# Mutating an antibody Fv against a secretion system sorting domain

The binder covers a surface built from strands and neighbouring loops, where aromatic and aliphatic side chains lie among polar and basic ones. This surface belongs to a secretion system C-terminal sorting domain-containing protein from Ignavibacteriota, and the sequence shown may be a single domain of it.

Target: MISVNSFALFQNYPNPFNPTTTIRFALPVESRVKINIYNSLGQLVETLADKDMKSGYHEISFNASRLASGVYFYKLNSGNFVETRKMLLMK

Starting Fv: VH: DVKLVESGGGLVKPGGSLKLSCAASGFTFSNYHMSWVRQTPEKRLEWVAIIMVYGFGTYYSDSVKGRFTISRDNAKNTLYLQMSSLKSEDTAMYYCTRTLGISSDEGLFGYWGQGTSVTVSS VL: DIQMTQSPASLSASVGETVTITCRASGNVYGDLAWYQQKQGKSPQLLVYNTDNLADGVPSRFSGSGSGTQYSLKINSLQPEDFGSYYCQHYLTTPATFGGGTKLEIK

Residues are numbered sequentially along each chain, not by an antibody convention. Each variant is compared with its parent, the best design up to that point. All structures and binding outcomes here are computed rather than measured.

## 1. Heavy-chain Val53 to Leu and Phe56 to Asp, light-chain Tyr30 to Asp

Under these three mutations, the interface is predicted to become far weaker. In the parent, heavy-chain Val53 and Phe56 in CDR-H2 rest on target Phe10, and Phe56 also meets target Arg24 and Tyr57. Light-chain Tyr30 in CDR-L1 covers target Val71 and Lys86. Trading two rings for small charged groups plausibly costs packing, but the variant has no reliable pose and no single mutation can be blamed. The parent stays.

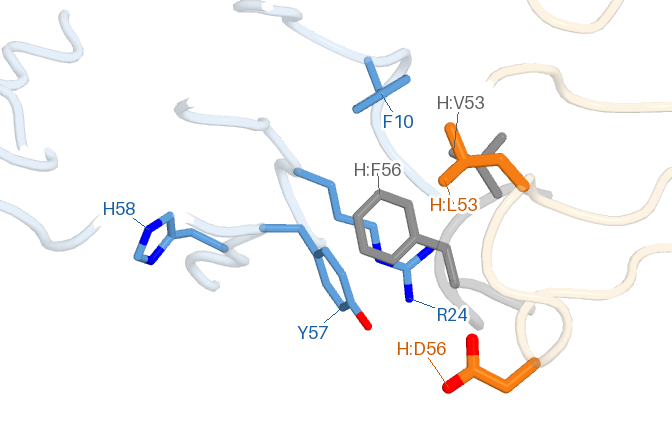
Heavy-chain Phe56 to Asp and Val53 to Leu, overlaid on the parent's pose near target Phe10, Arg24 and Tyr57, with old side chains gray, new ones orange and target residues blue. Only one of the repeated predictions is pictured each time, with dashes for its possible hydrogen bonds; some don't hold up in repeat predictions, and the text doesn't count them.

## 2. Heavy-chain Tyr54 to Trp

I would call Tyr54 to Trp neutral for predicted binding. The CDR-H2 tyrosine lies against target Ile2, Phe10 and Tyr57, and tryptophan keeps Ile2 and Tyr57 but leaves Phe10. Either aromatic ring appears to serve, and the parent is retained.

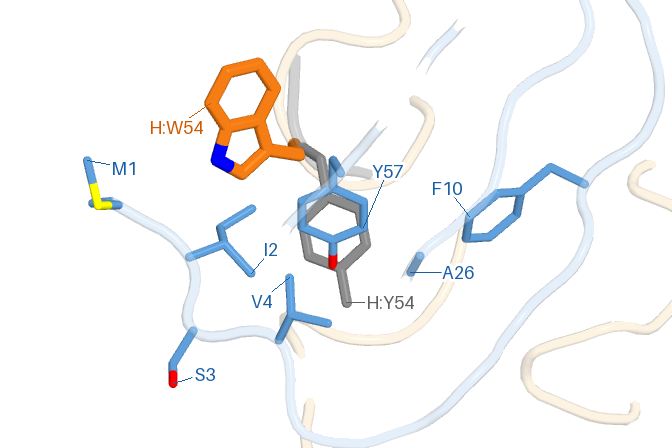
Heavy-chain Tyr54 to Trp beside target Ile2, Phe10 and Tyr57.

## 3. Heavy-chain Ser30 to Tyr

Set side by side, the Ser30 to Tyr variant and its parent are expected to bind about equally. The larger CDR-H1 side chain keeps target Ile2 and reaches Ser3, while heavy-chain Tyr54 loses Ile2. Contact seems merely redistributed around the target's N-terminal loop, and the mutation is not kept.

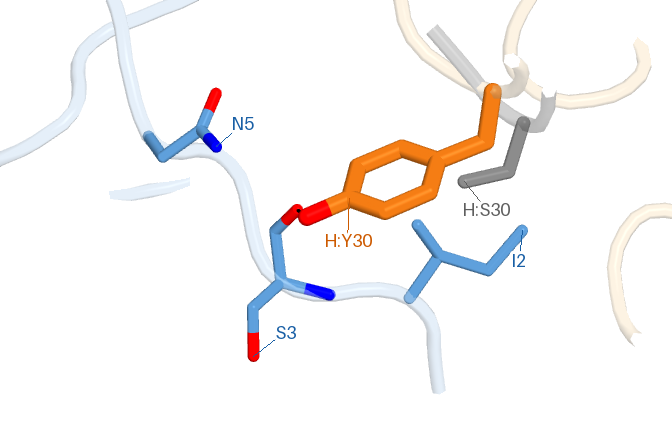
Heavy-chain Ser30 to Tyr with target Ile2, Ser3 and Asn5.

## 4. Heavy-chain Phe56 to Tyr and Ile102 to Phe, light-chain Thr94 to Ile

Relative to the parent, this triple variant is probably the weaker binder in the model. Heavy-chain Phe56 gains a hydroxyl where it meets target Phe10, Arg24 and Tyr57. Heavy-chain Ile102 in CDR-H3, which only grazes target Ser6, Ala8 and Phe10, becomes bulkier. Light-chain Thr94 in CDR-L3 hydrogen-bonds to target Tyr13, which an isoleucine side chain cannot do. With no dependable pose, the cause remains open, and the parent stands.

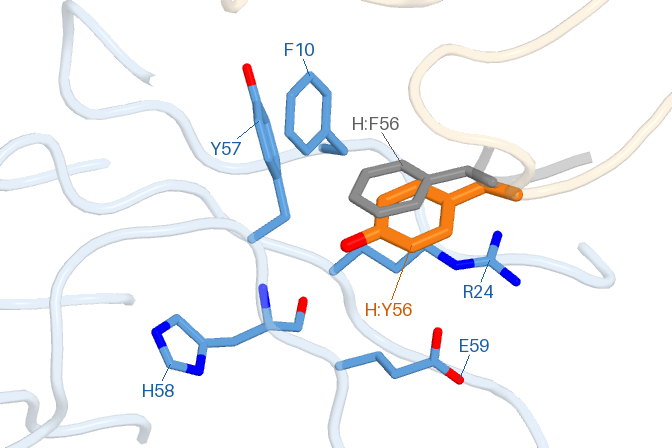
Heavy-chain Phe56 to Tyr among target Phe10, Arg24, Tyr57, His58 and Glu59.

## 5. Light-chain Leu92 to Asp

Leu92 to Asp is flagged as probably binding far more loosely than the parent. This CDR-L3 leucine packs against target Lys86 and hydrogen-bonds through its backbone to target Asn15. Aspartate might seem a natural partner for lysine, but lysine also has a long hydrocarbon stem, and light-chain Asp32 already pairs with its charge. The variant cannot be placed with confidence, so a need for nonpolar cover here is an inference. Leucine remains.

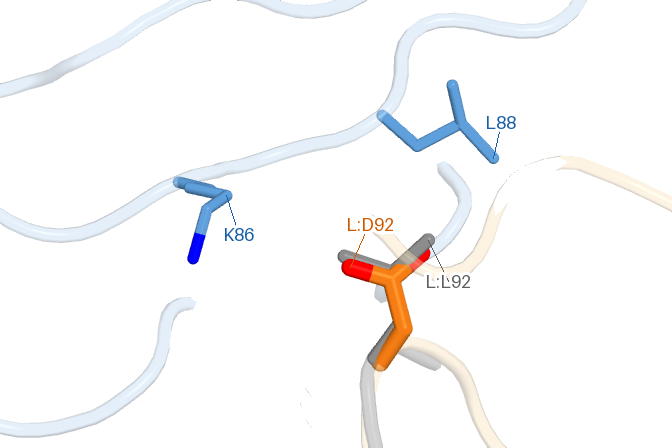
Light-chain Leu92 to Asp, overlaid on the parent's pose beside target Lys86 and Leu88.

## 6. Heavy-chain Ile102 to Leu

According to the model, Ile102 to Leu likely has no effect on binding. Isoleucine brushes target Ser6, Ala8 and Phe10, whereas its isomer settles against Ala8. So small a nonpolar contact apparently adds little, and the parent is unchanged.

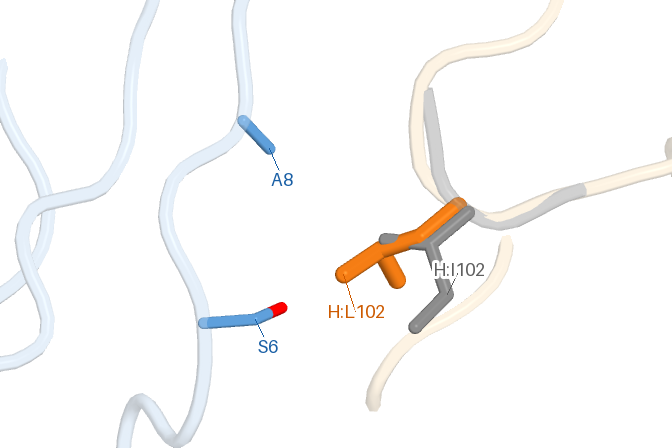
Heavy-chain Ile102 to Leu near target Ser6 and Ala8.

## 7. Heavy-chain Tyr54 to Trp, Glu106 to Leu and Gly107 to Ser

With these three mutations, the interface is predicted to become stronger. Heavy-chain Trp54 keeps only target Tyr57 of the tyrosine's partners. In CDR-H3, Glu106 lies against target Gln11 and Tyr13, while its replacement Leu106 packs on Gln11 and adds a backbone hydrogen bond to it. Ser107 just reaches Gln11, where glycine has no lasting contact.

Elsewhere, heavy-chain Val53, Phe56 and Ser103 gain target Tyr57, His58 and Ala8, respectively. Heavy-chain Met52 loses target Tyr13, and light-chain Thr93 loses target Leu88. Because Trp54 alone is neutral, the gain plausibly involves the CDR-H3 pair, perhaps by removing a partly buried charge, but neither mutation is isolated. All three pass into the new parent.

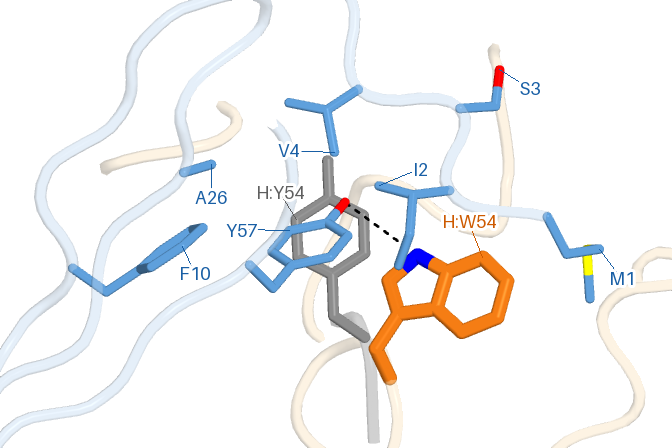
Heavy-chain Tyr54 to Trp with target Ile2, Phe10 and Tyr57.

## 8. Light-chain Leu92 to Phe

I would count Leu92 to Phe a winner for predicted binding. Like leucine, phenylalanine packs against target Lys86 and makes backbone hydrogen bonds to target Gln11 and Asn15, but its ring also extends to target Leu88. Heavy-chain Leu106 meanwhile loses its packing on Gln11. Broader hydrophobic cover is the likely benefit, consistent with the earlier aspartate result. This variant becomes the parent.

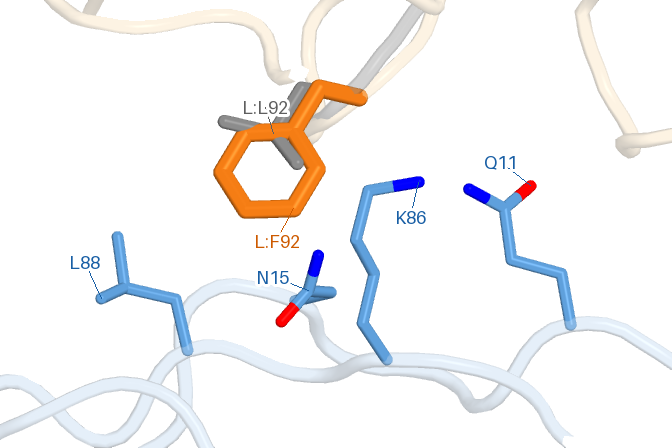
Light-chain Leu92 to Phe with target Gln11, Asn15, Lys86 and Leu88.

## 9. Heavy-chain Ile102 to Trp

The Ile102 to Trp variant and its parent come out about level in predicted binding. Isoleucine skims target Ser6 and Phe10, while tryptophan spreads over Ser6, Phe7, Ala8, Phe10, Ala26 and Tyr57. Heavy-chain Ser103 and Leu106 also gain packing, though light-chain Phe92 loses its backbone bond to target Gln11. A larger footprint thus need not improve a design, and isoleucine is retained.

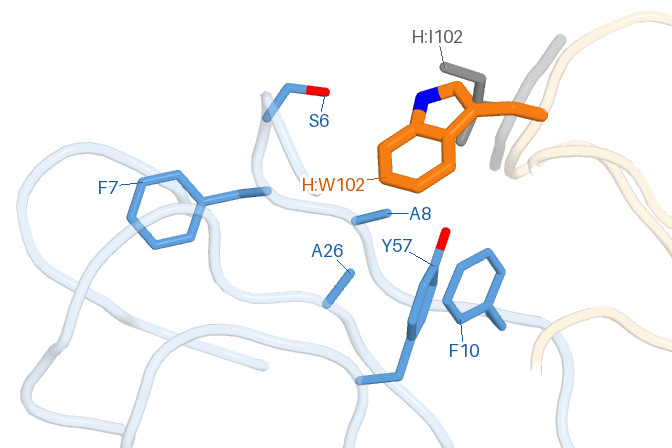
Heavy-chain Ile102 to Trp among target Ser6, Phe7, Ala8, Phe10, Ala26 and Tyr57.

## 10. Heavy-chain Phe56 to Gly and Asp105 to Gly, light-chain Thr94 to Ser

Against the parent, this variant is predicted to be much the weaker binder. Glycine at heavy-chain 56 gives up the ring's packing on target Arg24 and Glu59. Glycine at heavy-chain 105 forfeits a salt bridge with target Arg85 and packing on Gln11. Light-chain Ser94 keeps the backbone bond to target Asn15 but no longer rests on Tyr13. New packing by heavy-chain Ile102 and Leu106 does not appear to compensate. The losses cannot be apportioned, and none of the mutations is kept.

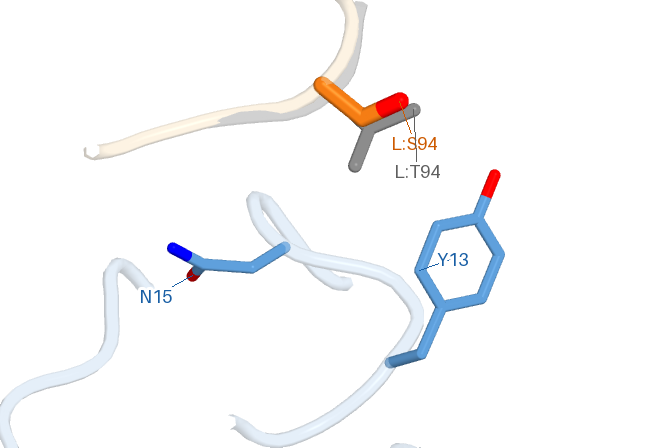
Light-chain Thr94 to Ser beside target Tyr13 and Asn15.

## 11. Heavy-chain Phe56 to Tyr and Ile102 to Gly, light-chain Tyr91 to Thr

This combination is marked as probably far looser than the parent in the prediction. Heavy-chain Tyr56 meets target Tyr57 instead of Arg24 and Glu59, and Gly102 hardly reaches target Phe10. Light-chain Thr91 in CDR-L3 preserves the backbone bond to target Gln11, while heavy-chain Asp105 loses its packing there. These modest shifts do not fully explain so large a drop. The parent is retained.

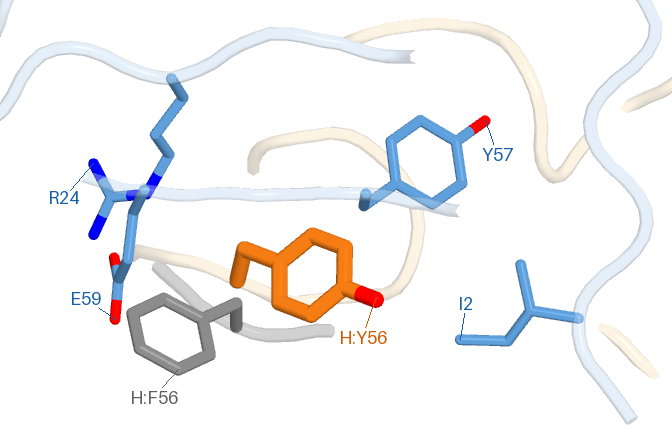
Heavy-chain Phe56 to Tyr near target Arg24, Tyr57 and Glu59.

## 12. Heavy-chain Tyr59 to Ile

The model indicates that Tyr59 to Ile likely enhances binding. This CDR-H2 tyrosine packs against target Tyr13 and hydrogen-bonds to target Arg24. Isoleucine keeps the packing without the bond, and heavy-chain Ser30 regains target Ile2. A compact nonpolar group may fit Tyr13 better, although the contacts alone do not account for the gain. Ile59 is carried forward.

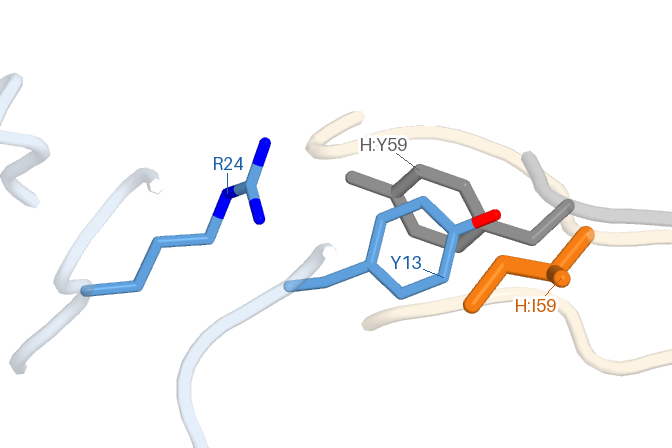
Heavy-chain Tyr59 to Ile with target Tyr13 and Arg24.

## 13. Heavy-chain Trp54 to Leu

Under Trp54 to Leu, the interface is expected to weaken. Tryptophan lies against target Tyr57, which leucine scarcely reaches. Since tyrosine and tryptophan perform alike here, the position seems to need the reach and flat face of an aromatic ring. Trp54 stays.

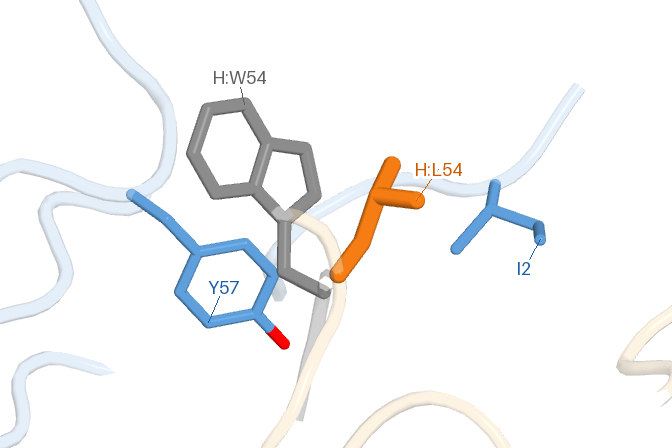
Heavy-chain Trp54 to Leu near target Ile2 and Tyr57.

## 14. Heavy-chain Asp105 to Asn

I would judge Asp105 to Asn neutral for modelled binding. Both residues pack against target Gln11, and the salt bridge to target Arg85 becomes a hydrogen bond. A polar partner of this size apparently suffices without a charge. The parent keeps aspartate.

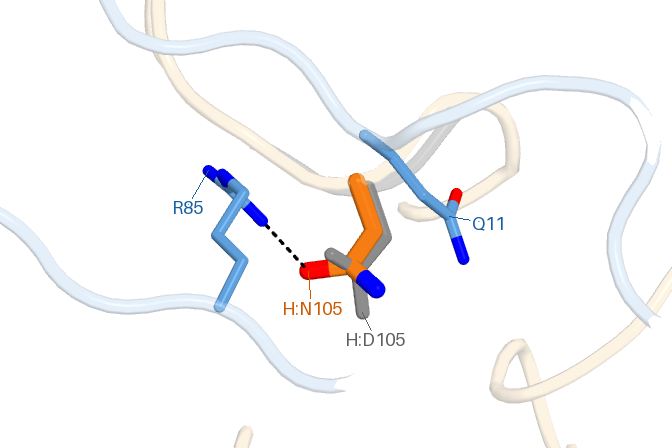
Heavy-chain Asp105 to Asn with target Gln11 and Arg85.

## 15. Light-chain Phe92 to His

Between the Phe92 to His variant and its parent, the variant is predicted to bind far more weakly. Histidine retains target Lys86 and the backbone bond to Asn15 but loses Leu88, and heavy-chain Ser30 loses target Ile2. The smaller, more polar ring suggests, as aspartate does, that hydrophobicity matters here more than aromaticity. Phenylalanine remains.

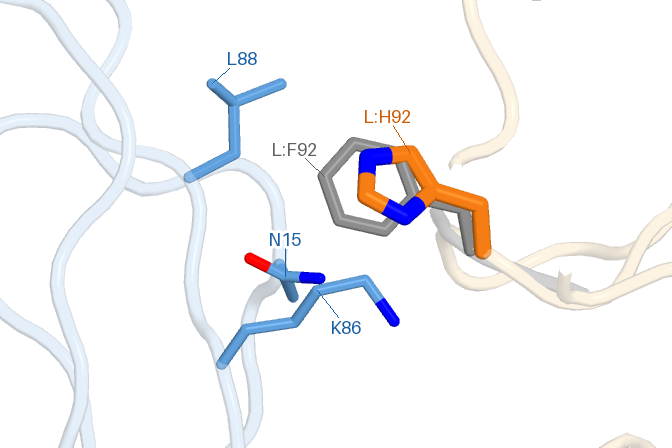
Light-chain Phe92 to His with target Asn15, Lys86 and Leu88.

## The resulting design and what the target favors

The best design is variant 12, which carries heavy-chain Tyr54 to Trp, Tyr59 to Ile, Glu106 to Leu and Gly107 to Ser, together with light-chain Leu92 to Phe. It is predicted to bind far better than the starting Fv, with moderate confidence in the modelled interface.

Final Fv: VH: DVKLVESGGGLVKPGGSLKLSCAASGFTFSNYHMSWVRQTPEKRLEWVAIIMVWGFGTIYSDSVKGRFTISRDNAKNTLYLQMSSLKSEDTAMYYCTRTLGISSDLSLFGYWGQGTSVTVSS VL: DIQMTQSPASLSASVGETVTITCRASGNVYGDLAWYQQKQGKSPQLLVYNTDNLADGVPSRFSGSGSGTQYSLKINSLQPEDFGSYYCQHYFTTPATFGGGTKLEIK

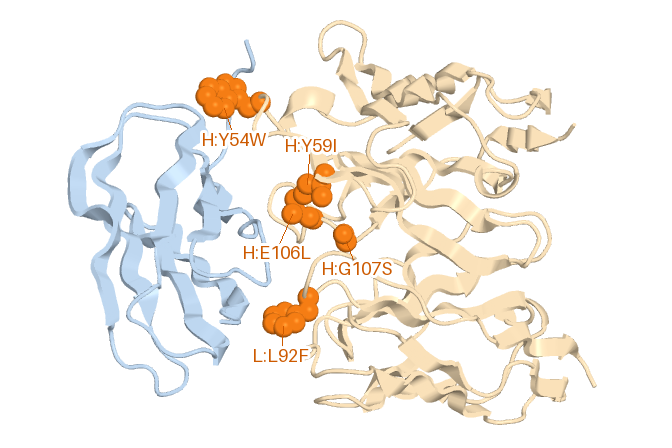
The whole final complex, with the target pale blue, the binder pale orange and side chains that differ from the start as orange spheres.

The predictions favor a large hydrophobic residue at light-chain 92, covering target Lys86 and Leu88, and an aromatic ring at heavy-chain 54 against target Tyr57. At heavy-chain 59, isoleucine is preferred to tyrosine beside target Tyr13. Heavy-chain 105 can meet target Arg85 with either aspartate or asparagine, and Leu106 with Ser107 is supported near target Gln11, though only in combination.

Heavy-chain Phe56 spans target Phe10, Arg24 and Tyr57 to Glu59. It seems prudent to keep it, along with light-chain Tyr30 and Thr94, although each is replaced only alongside other mutations. Light-chain Asp32 pairs with target Lys86, and CDR-L3 backbone bonds hold target Gln11 and Asn15.

Extra bulk at heavy-chain 30 or 102 brings no predicted gain. The predictions argue against polar or charged side chains at light-chain 92, leucine at heavy-chain 54, and trimming several contacting side chains at once.